# Tuning a nanobody against a cyanobacterial response regulator

The surface this nanobody covers belongs to a response regulator receiver protein from Cyanophyceae. It consists of a helix bearing both hydrophobic and acidic side chains, together with a neighbouring loop and the start of another helix.

Target sequence: MTTRRILVVDDEEFIQEIVQSCFEDIAGWDVITASSGKEGLVKAMKEQPDAIVLDMMMPEMDGMTFLRYLKADPNIQSIPVVLITAKVDFTEPMRLLSLGVAGAIAKPFDPILLVDQVCNYLGW

Starting nanobody: QWQLVESGGGLVQAGGSLRLSCTASGFTVSSNIMGWYRQTAGNEREWVAFIIRKGPTIYADSVEGRFTISRDNAKNTVYLQMNSLKPEDTAVYYCAAIVRRRPGEPGRVYWGQGTPVTVSS

The two are predicted to dock like this:
Amino acid sequence: MTTRRILVVDDEEFIQEIVQSCFEDIAGWDVITASSGKEGLVKAMKEQPDAIVLDMMMPEMDGMTFLRYLKADPNIQSIPVVLITAKVDFTEPMRLLSLGVAGAIAKPFDPILLVDQVCNYLGW
Amino acid sequence: QWQLVESGGGLVQAGGSLRLSCTASGFTVSSNIMGWYRQTAGNEREWVAFIIRKGPTIYADSVEGRFTISRDNAKNTVYLQMNSLKPEDTAVYYCAAIVRRRPGEPGRVYWGQGTPVTVSS
Repeated sequence: MTTRRILVVDDEEFIQEIVQSCFEDIAGWDVITASSGKEGLVKAMKEQPDAIVLDMMMPEMDGMTFLRYLKADPNIQSIPVVLITAKVDFTEPMRLLSLGVAGAIAKPFDPILLVDQVCNYLGW
Repeated sequence: QWQLVESGGGLVQAGGSLRLSCTASGFTVSSNIMGWYRQTAGNEREWVAFIIRKGPTIYADSVEGRFTISRDNAKNTVYLQMNSLKPEDTAVYYCAAIVRRRPGEPGRVYWGQGTPVTVSS
């Protein structure tokens, strides 16, 4: 059985720990965390995760800028992204298509459903 | 073999408080994700609060600031302290556990039988 590797990019350590615990404890996934967009891009290159879970609201490099850098780099551009966001507008299907992401999950989220939502978006 | 037993439900006036308890057997509450759900008649269960292994807690918007989840590891018990209760908090409350058997394997979700809470106006 091949364990999935997920990169979680969120500047809020509290949220990182919750999301990491959900993915590890419920799904058995291998989780990598990054506390900034810059750190996230470095870790995406280095670790080559199977997917990225990305917060749109980060200081310095917001999620939109992160996505732009990700899509521009041939070594990481194919890694699918699922958003976790408090911004309701990012959950609309046409908005998701324009961003080139697989889906979005609203904060606050149901910890038991989080894994299923990610899997549904990614086809896993 | 693995069980969750809830207690502490009952009838309470709006503005009042209740403390729900959930005692686990067969596994430890401190090693697993523990949480509370609630369900009104004819509706899906809705999550209320969770506490993860490392201690962080997360709450649904509808209860944030009024409810507190905690655990007592010596008693292998999780609590839901419910303050400032409103009639819309009326529901059957369920304890949930996600129990991981081995690193890298999916956890299993276990449910209690539920404890009813009625908040009268």

On the target, the first of these helices presents Phe14, Glu17, Ile18, Ser21, Cys22, Glu24, Asp25 and Ile26. The loop supplies Pro108, Phe109 and Asp110, and leads into Pro111 and Ile112.

Nothing here is measured: all structures and outcomes are computed predictions. Each mutation is made in the nanobody, on the best design so far, and is judged against that design. Numbering runs sequentially along each chain and follows no antibody scheme.

## 1. Arg53 to Tyr

Problem: What is the predicted effect on binding of Arg53 to Tyr, in CDR2?

Solution: Reduced binding, so the starting design stays. The arginine forms salt bridges with target Glu24 and Asp25, while the mutant cannot be placed reliably on the target. Losing a positive charge beside these acids is a likely cause.

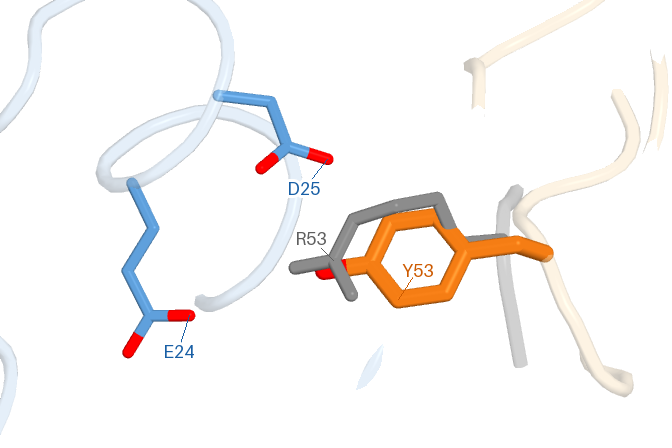
Arg53 to Tyr, with the old side chain in gray, the new one in orange, and target Glu24 and Asp25 in blue. In every panel, a dashed line is a polar contact in that particular model; a bond that most other predictions lack is treated as absent in the text.

## 2. Glu105 to Tyr

Problem: Would the CDR3 mutant Glu105 to Tyr be expected to bind less well than the best design so far?

Solution: No, about as well, and it is not kept. Either side chain only grazes target Glu24, Asp25 and Gly28, which may be why the charge here matters little.

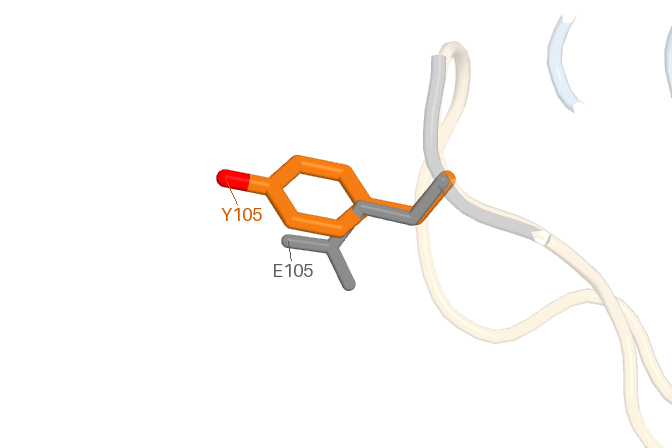
Glu105 to Tyr, with no target residue near enough to draw.

## 3. Tyr59 to Phe

Problem: If I introduce Tyr59 to Phe in CDR2, does predicted binding go down?

Solution: No, it holds steady, and tyrosine stays. Both rings merely brush target Pro108, so the hydroxyl appears to add little to the interface.

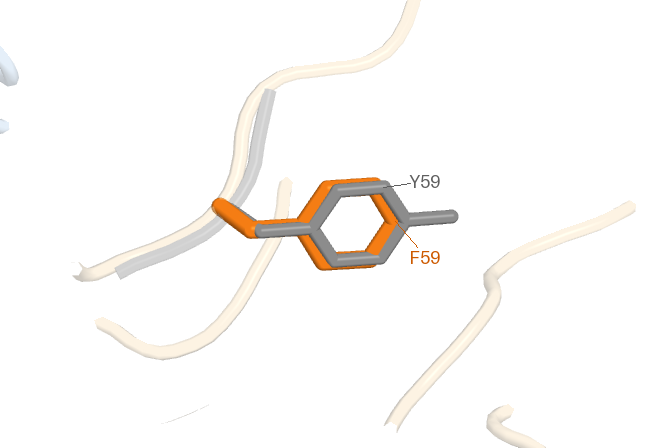
Tyr59 to Phe, with no target residue close enough to show.

## 4. Pro56 to Leu

Problem: With Pro56 to Leu in CDR2, would the modelled binder hold the target more firmly?

Solution: Yes, more firmly, and this becomes the best design so far. Proline rests against target Phe14, Glu17 and Ile18, whereas leucine keeps only Phe14 and Glu17. Elsewhere, binder Pro106 gains contact with target Ala27, while binder Ile52 loses target Glu17 and binder Arg53 loses its salt bridge to target Glu24. The contacts do not explain the gain, though a longer side chain or a freer backbone may fit the helix better.

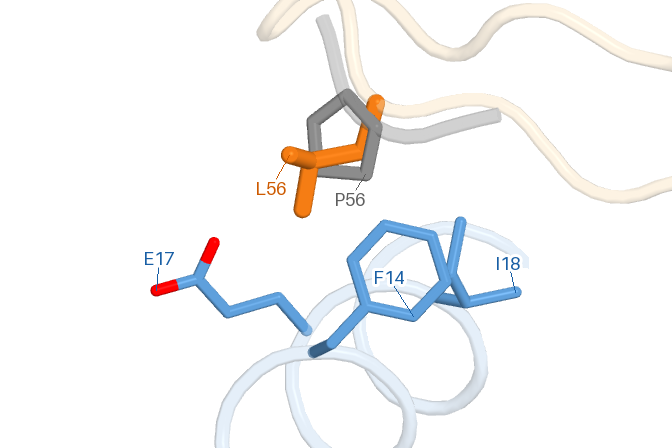
Pro56 to Leu beside target Phe14, Glu17 and Ile18.

## 5. Gly107 to Arg

Problem: What does Gly107 to Arg, in CDR3, mean for predicted binding?

Solution: Binding is reduced, and glycine stays. Its backbone hydrogen-bonds to the backbone of target Asp25 and Ile26. Arginine gives up those bonds, instead leaning on target Ile26, bonding to the backbone of target Ile112 and pairing with target Asp116. Binder Arg100 also loses its salt bridge to target Asp25. Having no side chain probably lets glycine bring the loop close, an advantage the new contacts do not replace.

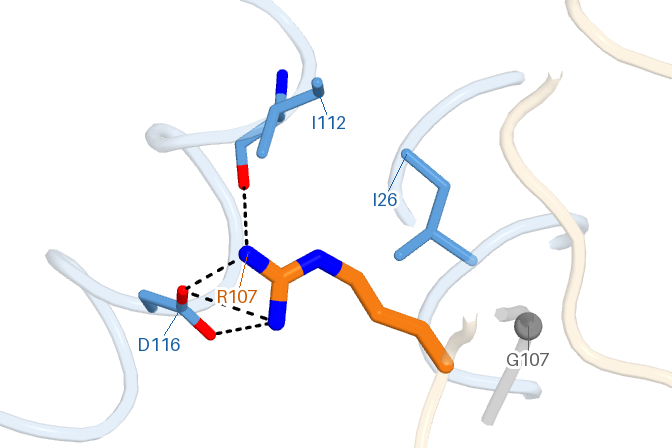
Gly107 to Arg, with the old binder laid onto the new pose, near target Ile26, Ile112 and Asp116.

## 6. Ile52 to Val

Problem: Would the CDR2 mutant Ile52 to Val be predicted to bind less well?

Solution: No, about as well, and isoleucine stays. Valine is a carbon smaller but still meets target Ile18 and Ser21, so a compact, branched hydrophobic group seems sufficient.

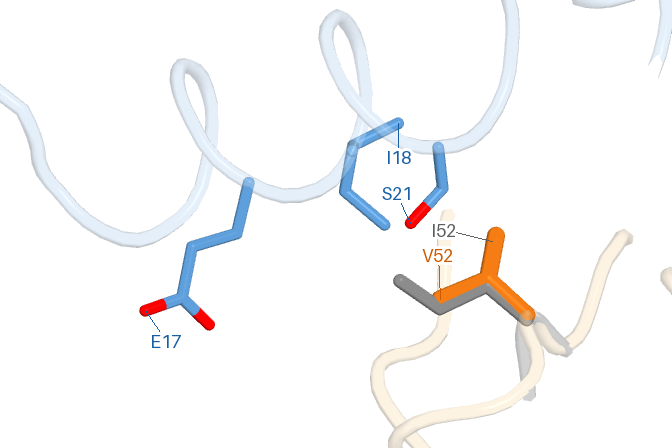
Ile52 to Val beside target Glu17, Ile18 and Ser21.

## 7. Arg53 to Tyr

Problem: If I introduce Arg53 to Tyr now that the binder carries Leu56, does computed binding go down?

Solution: Yes, it drops sharply, and the mutant is set aside. Arginine lies against target Asp25 and forms a salt bridge with it, while tyrosine hardly reaches target Ser21 and Asp25. A loss in both backgrounds suggests that a neutral ring cannot stand in for this charge.

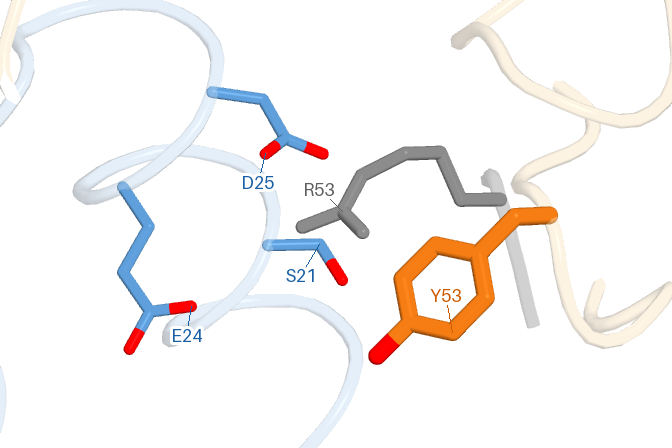
Arg53 to Tyr near target Ser21, Glu24 and Asp25.

## 8. Leu56 to Arg

Problem: Given Leu56 to Arg, would the binder be expected to hold on more firmly?

Solution: No, about as firmly as before, so leucine stays. Arginine keeps the contacts with target Phe14 and Glu17, reaches target Ile18 and adds a salt bridge to that glutamate. Its long stem may substitute for leucine, while the cost of shedding water may cancel the benefit of pairing charges.

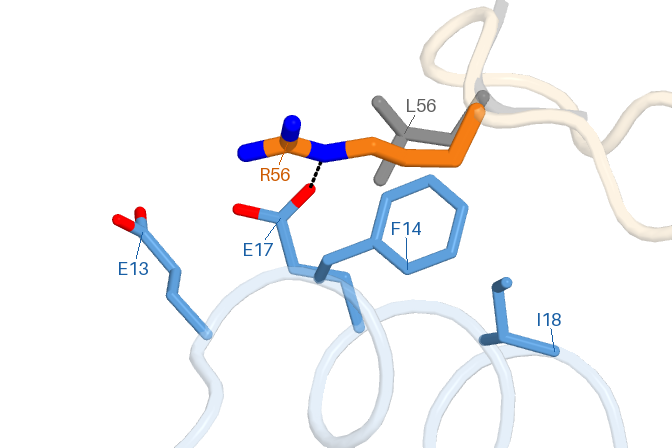
Leu56 to Arg beside target Glu13, Phe14, Glu17 and Ile18.

## 9. Ile33 to Phe

Problem: How does Ile33 to Phe, in CDR1, affect predicted binding?

Solution: Binding is essentially unaltered, and the mutation is not kept. Isoleucine touches target Asp25 and Ile26. The ring instead covers target Ser21, Cys22 and Asp25, and binder Ile52 loses its contact with that serine. This looks like an even trade in packing.

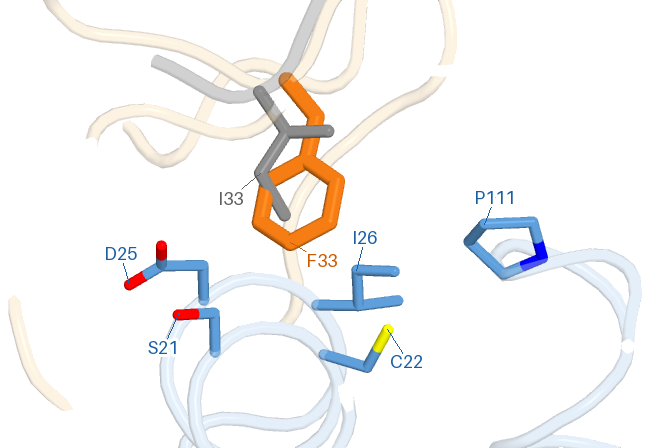
Ile33 to Phe among target Ser21, Cys22, Asp25, Ile26 and Pro111.

## 10. Arg100 to Ile

Problem: Would the CDR3 mutant Arg100 to Ile be expected to bind less well?

Solution: Yes, less well, so arginine stays. It hydrogen-bonds to the backbone of target Glu24 and forms a salt bridge with target Asp25. Isoleucine still touches that aspartate but can make neither polar interaction, which probably accounts for the loss.

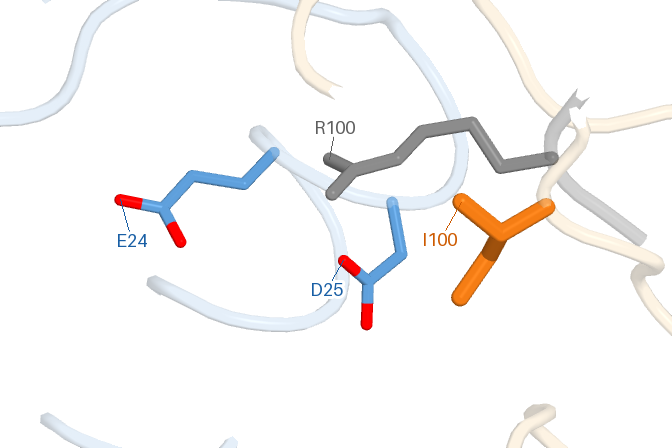
Arg100 to Ile beside target Glu24 and Asp25.

## 11. Ile98 to Tyr

Problem: If I introduce Ile98 to Tyr in CDR3, does predicted binding go down?

Solution: Yes, it drops, and isoleucine stays. Both residues sit against target Ile26 and Ile112, but in the mutant, binder Ile33, Tyr37 and Pro106 lose touch with target Asp25, Ile112 and Ala27, respectively. The larger, more polar ring may push the surrounding surfaces apart.

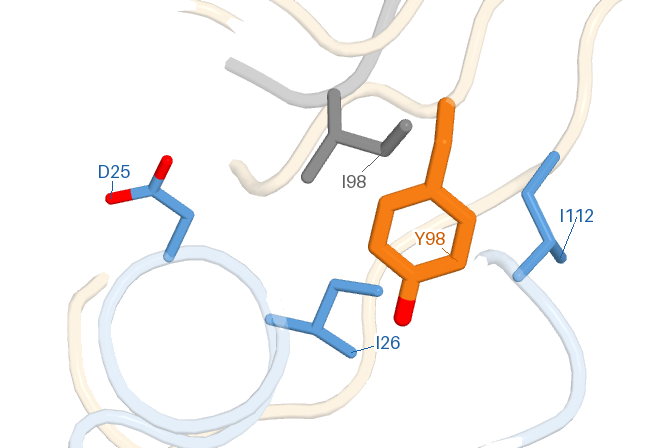
Ile98 to Tyr beside target Asp25, Ile26 and Ile112.

## 12. Thr28 to Pro

Problem: With Thr28 to Pro in CDR1, would the modelled binder grip more firmly?

Solution: No, about as firmly as before, and threonine stays. Neither residue makes lasting contact with the target. Binder Arg53 regains its salt bridge to target Glu24, without evident benefit.

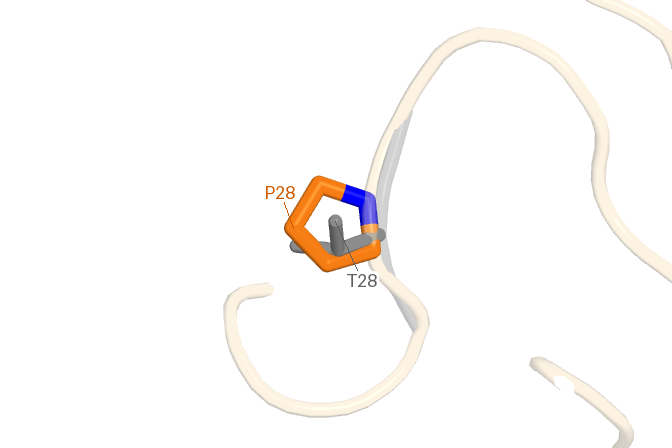
Thr28 to Pro, with no target residue within drawing range.

## 13. Ile52 to Tyr

Problem: What is the predicted consequence of Ile52 to Tyr, in CDR2?

Solution: Greatly reduced binding, so the mutant is discarded. Isoleucine nestles against target Ile18 and Ser21, whereas tyrosine yields no dependable bound arrangement. Since valine is tolerated, the space probably suits a small aliphatic group and cannot house a bulky ring.

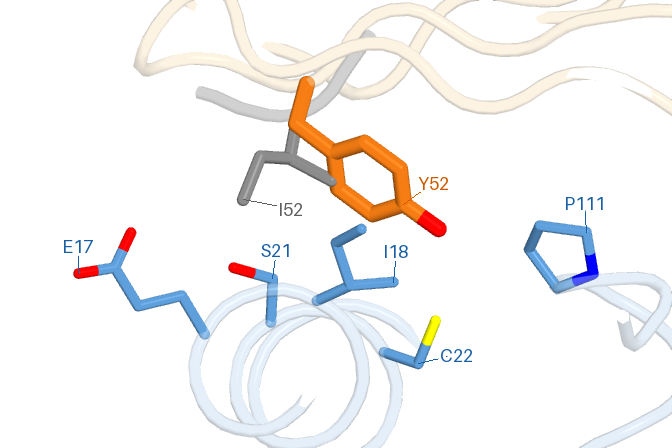
Ile52 to Tyr near target Glu17, Ile18, Ser21, Cys22 and Pro111.

## 14. Ile98 to Asp

Problem: Would the Ile98 to Asp mutant be predicted to bind less well than the best design so far?

Solution: Yes, far less well, and it is dropped. Its position on the target is uncertain, but burying a charge where isoleucine meets target Ile26 and Ile112 is likely to be costly. Together with the tyrosine result, this suggests a need for a hydrophobic side chain of moderate size.

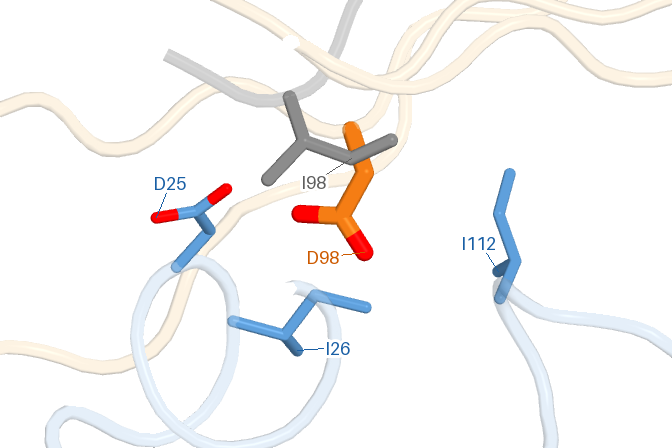
Ile98 to Asp near target Asp25, Ile26 and Ile112.

## 15. Thr57 to Ala

Problem: If I introduce Thr57 to Ala in CDR2, does computed binding go down?

Solution: No, it goes up, and Ala57 joins Leu56 in the best design so far. Threonine only skims target Phe14 and Ile18, and alanine skims just the former, so the effect may be indirect. Binder Phe50 gains contact with target Ile18 and Cys22, while binder Tyr37, Phe50 and Ile98 all let go of target Ile112. The smaller residue may allow the nanobody to settle toward the first helix.

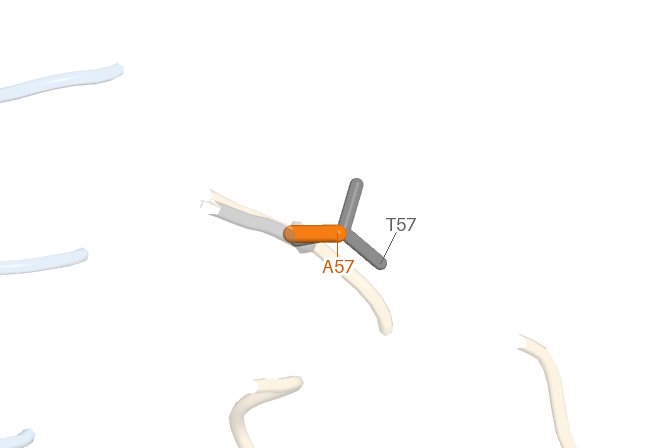
Thr57 to Ala, with no target residue close enough to appear.

## 16. Ile58 to Gln

Problem: Given Ile58 to Gln in CDR2, would the binder be expected to hold the target more firmly?

Solution: Yes, more firmly, and the mutation is carried forward. Isoleucine contacts target Ile18 and Phe109. Glutamine lies along target Pro108 and Phe109 and hydrogen-bonds to the latter's backbone, while binder Leu56 picks up target Ile18. Loops often leave backbone groups free to bond, which may be why an amide suits this spot.

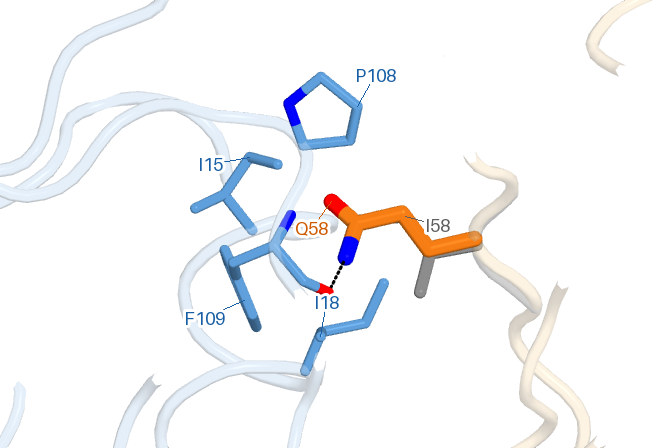
Ile58 to Gln among target Ile15, Ile18, Pro108 and Phe109.

## 17. Phe50 to Arg

Problem: What does Phe50 to Arg, in CDR2, do to predicted binding?

Solution: Binding is greatly reduced, and phenylalanine stays. Its ring spans target Ile18, Cys22, Phe109 and Pro111, and with arginine no trustworthy complex emerges. This hydrophobic patch probably offers nothing to offset a buried positive charge.

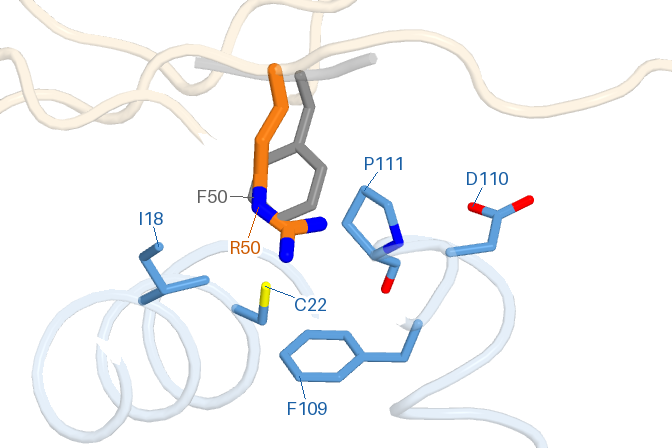
Phe50 to Arg near target Ile18, Cys22, Phe109, Asp110 and Pro111.

## What this target wants from a binder

The best design overall combines Pro56 to Leu, Thr57 to Ala and Ile58 to Gln. It is predicted to bind far better than the starting nanobody, with a confidently modelled interface.

Final nanobody: QWQLVESGGGLVQAGGSLRLSCTASGFTVSSNIMGWYRQTAGNEREWVAFIIRKGLAQYADSVEGRFTISRDNAKNTVYLQMNSLKPEDTAVYYCAAIVRRRPGEPGRVYWGQGTPVTVSS

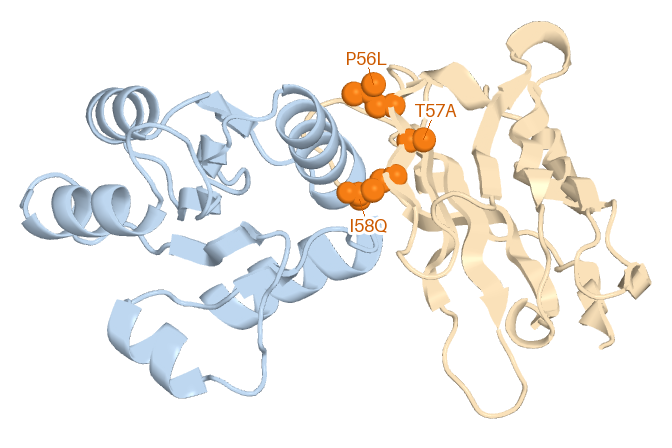
The whole final complex, with the target in pale blue, the binder in pale orange and the side chains that differ from the start as orange spheres.

The predictions favor a hydrophobic centre of well-matched sizes. Binder Phe50 bridges the target's helix and loop, Ile or Val at binder position 52 meets target Ile18, and binder Ile98 meets target Ile26. Framework residues Trp47 and Tyr37 also engage the target loop, though no mutant tests them.

Around that centre, they favor polar partners: binder Arg53 and Arg100 facing target Glu24 and Asp25, and binder Gln58 bonding to the backbone of target Phe109. They also prefer the binder to have glycine at 107 for a close backbone approach, alanine over threonine at 57, and leucine or arginine over proline at 56. The mutations tried at binder positions 28, 33, 59 and 105 make little difference.

In the binder, the predictions argue against a charge at 50 or 98, a bulky ring at 52 or 98, a large side chain at 107, and loss of the positive charge at 53 or 100.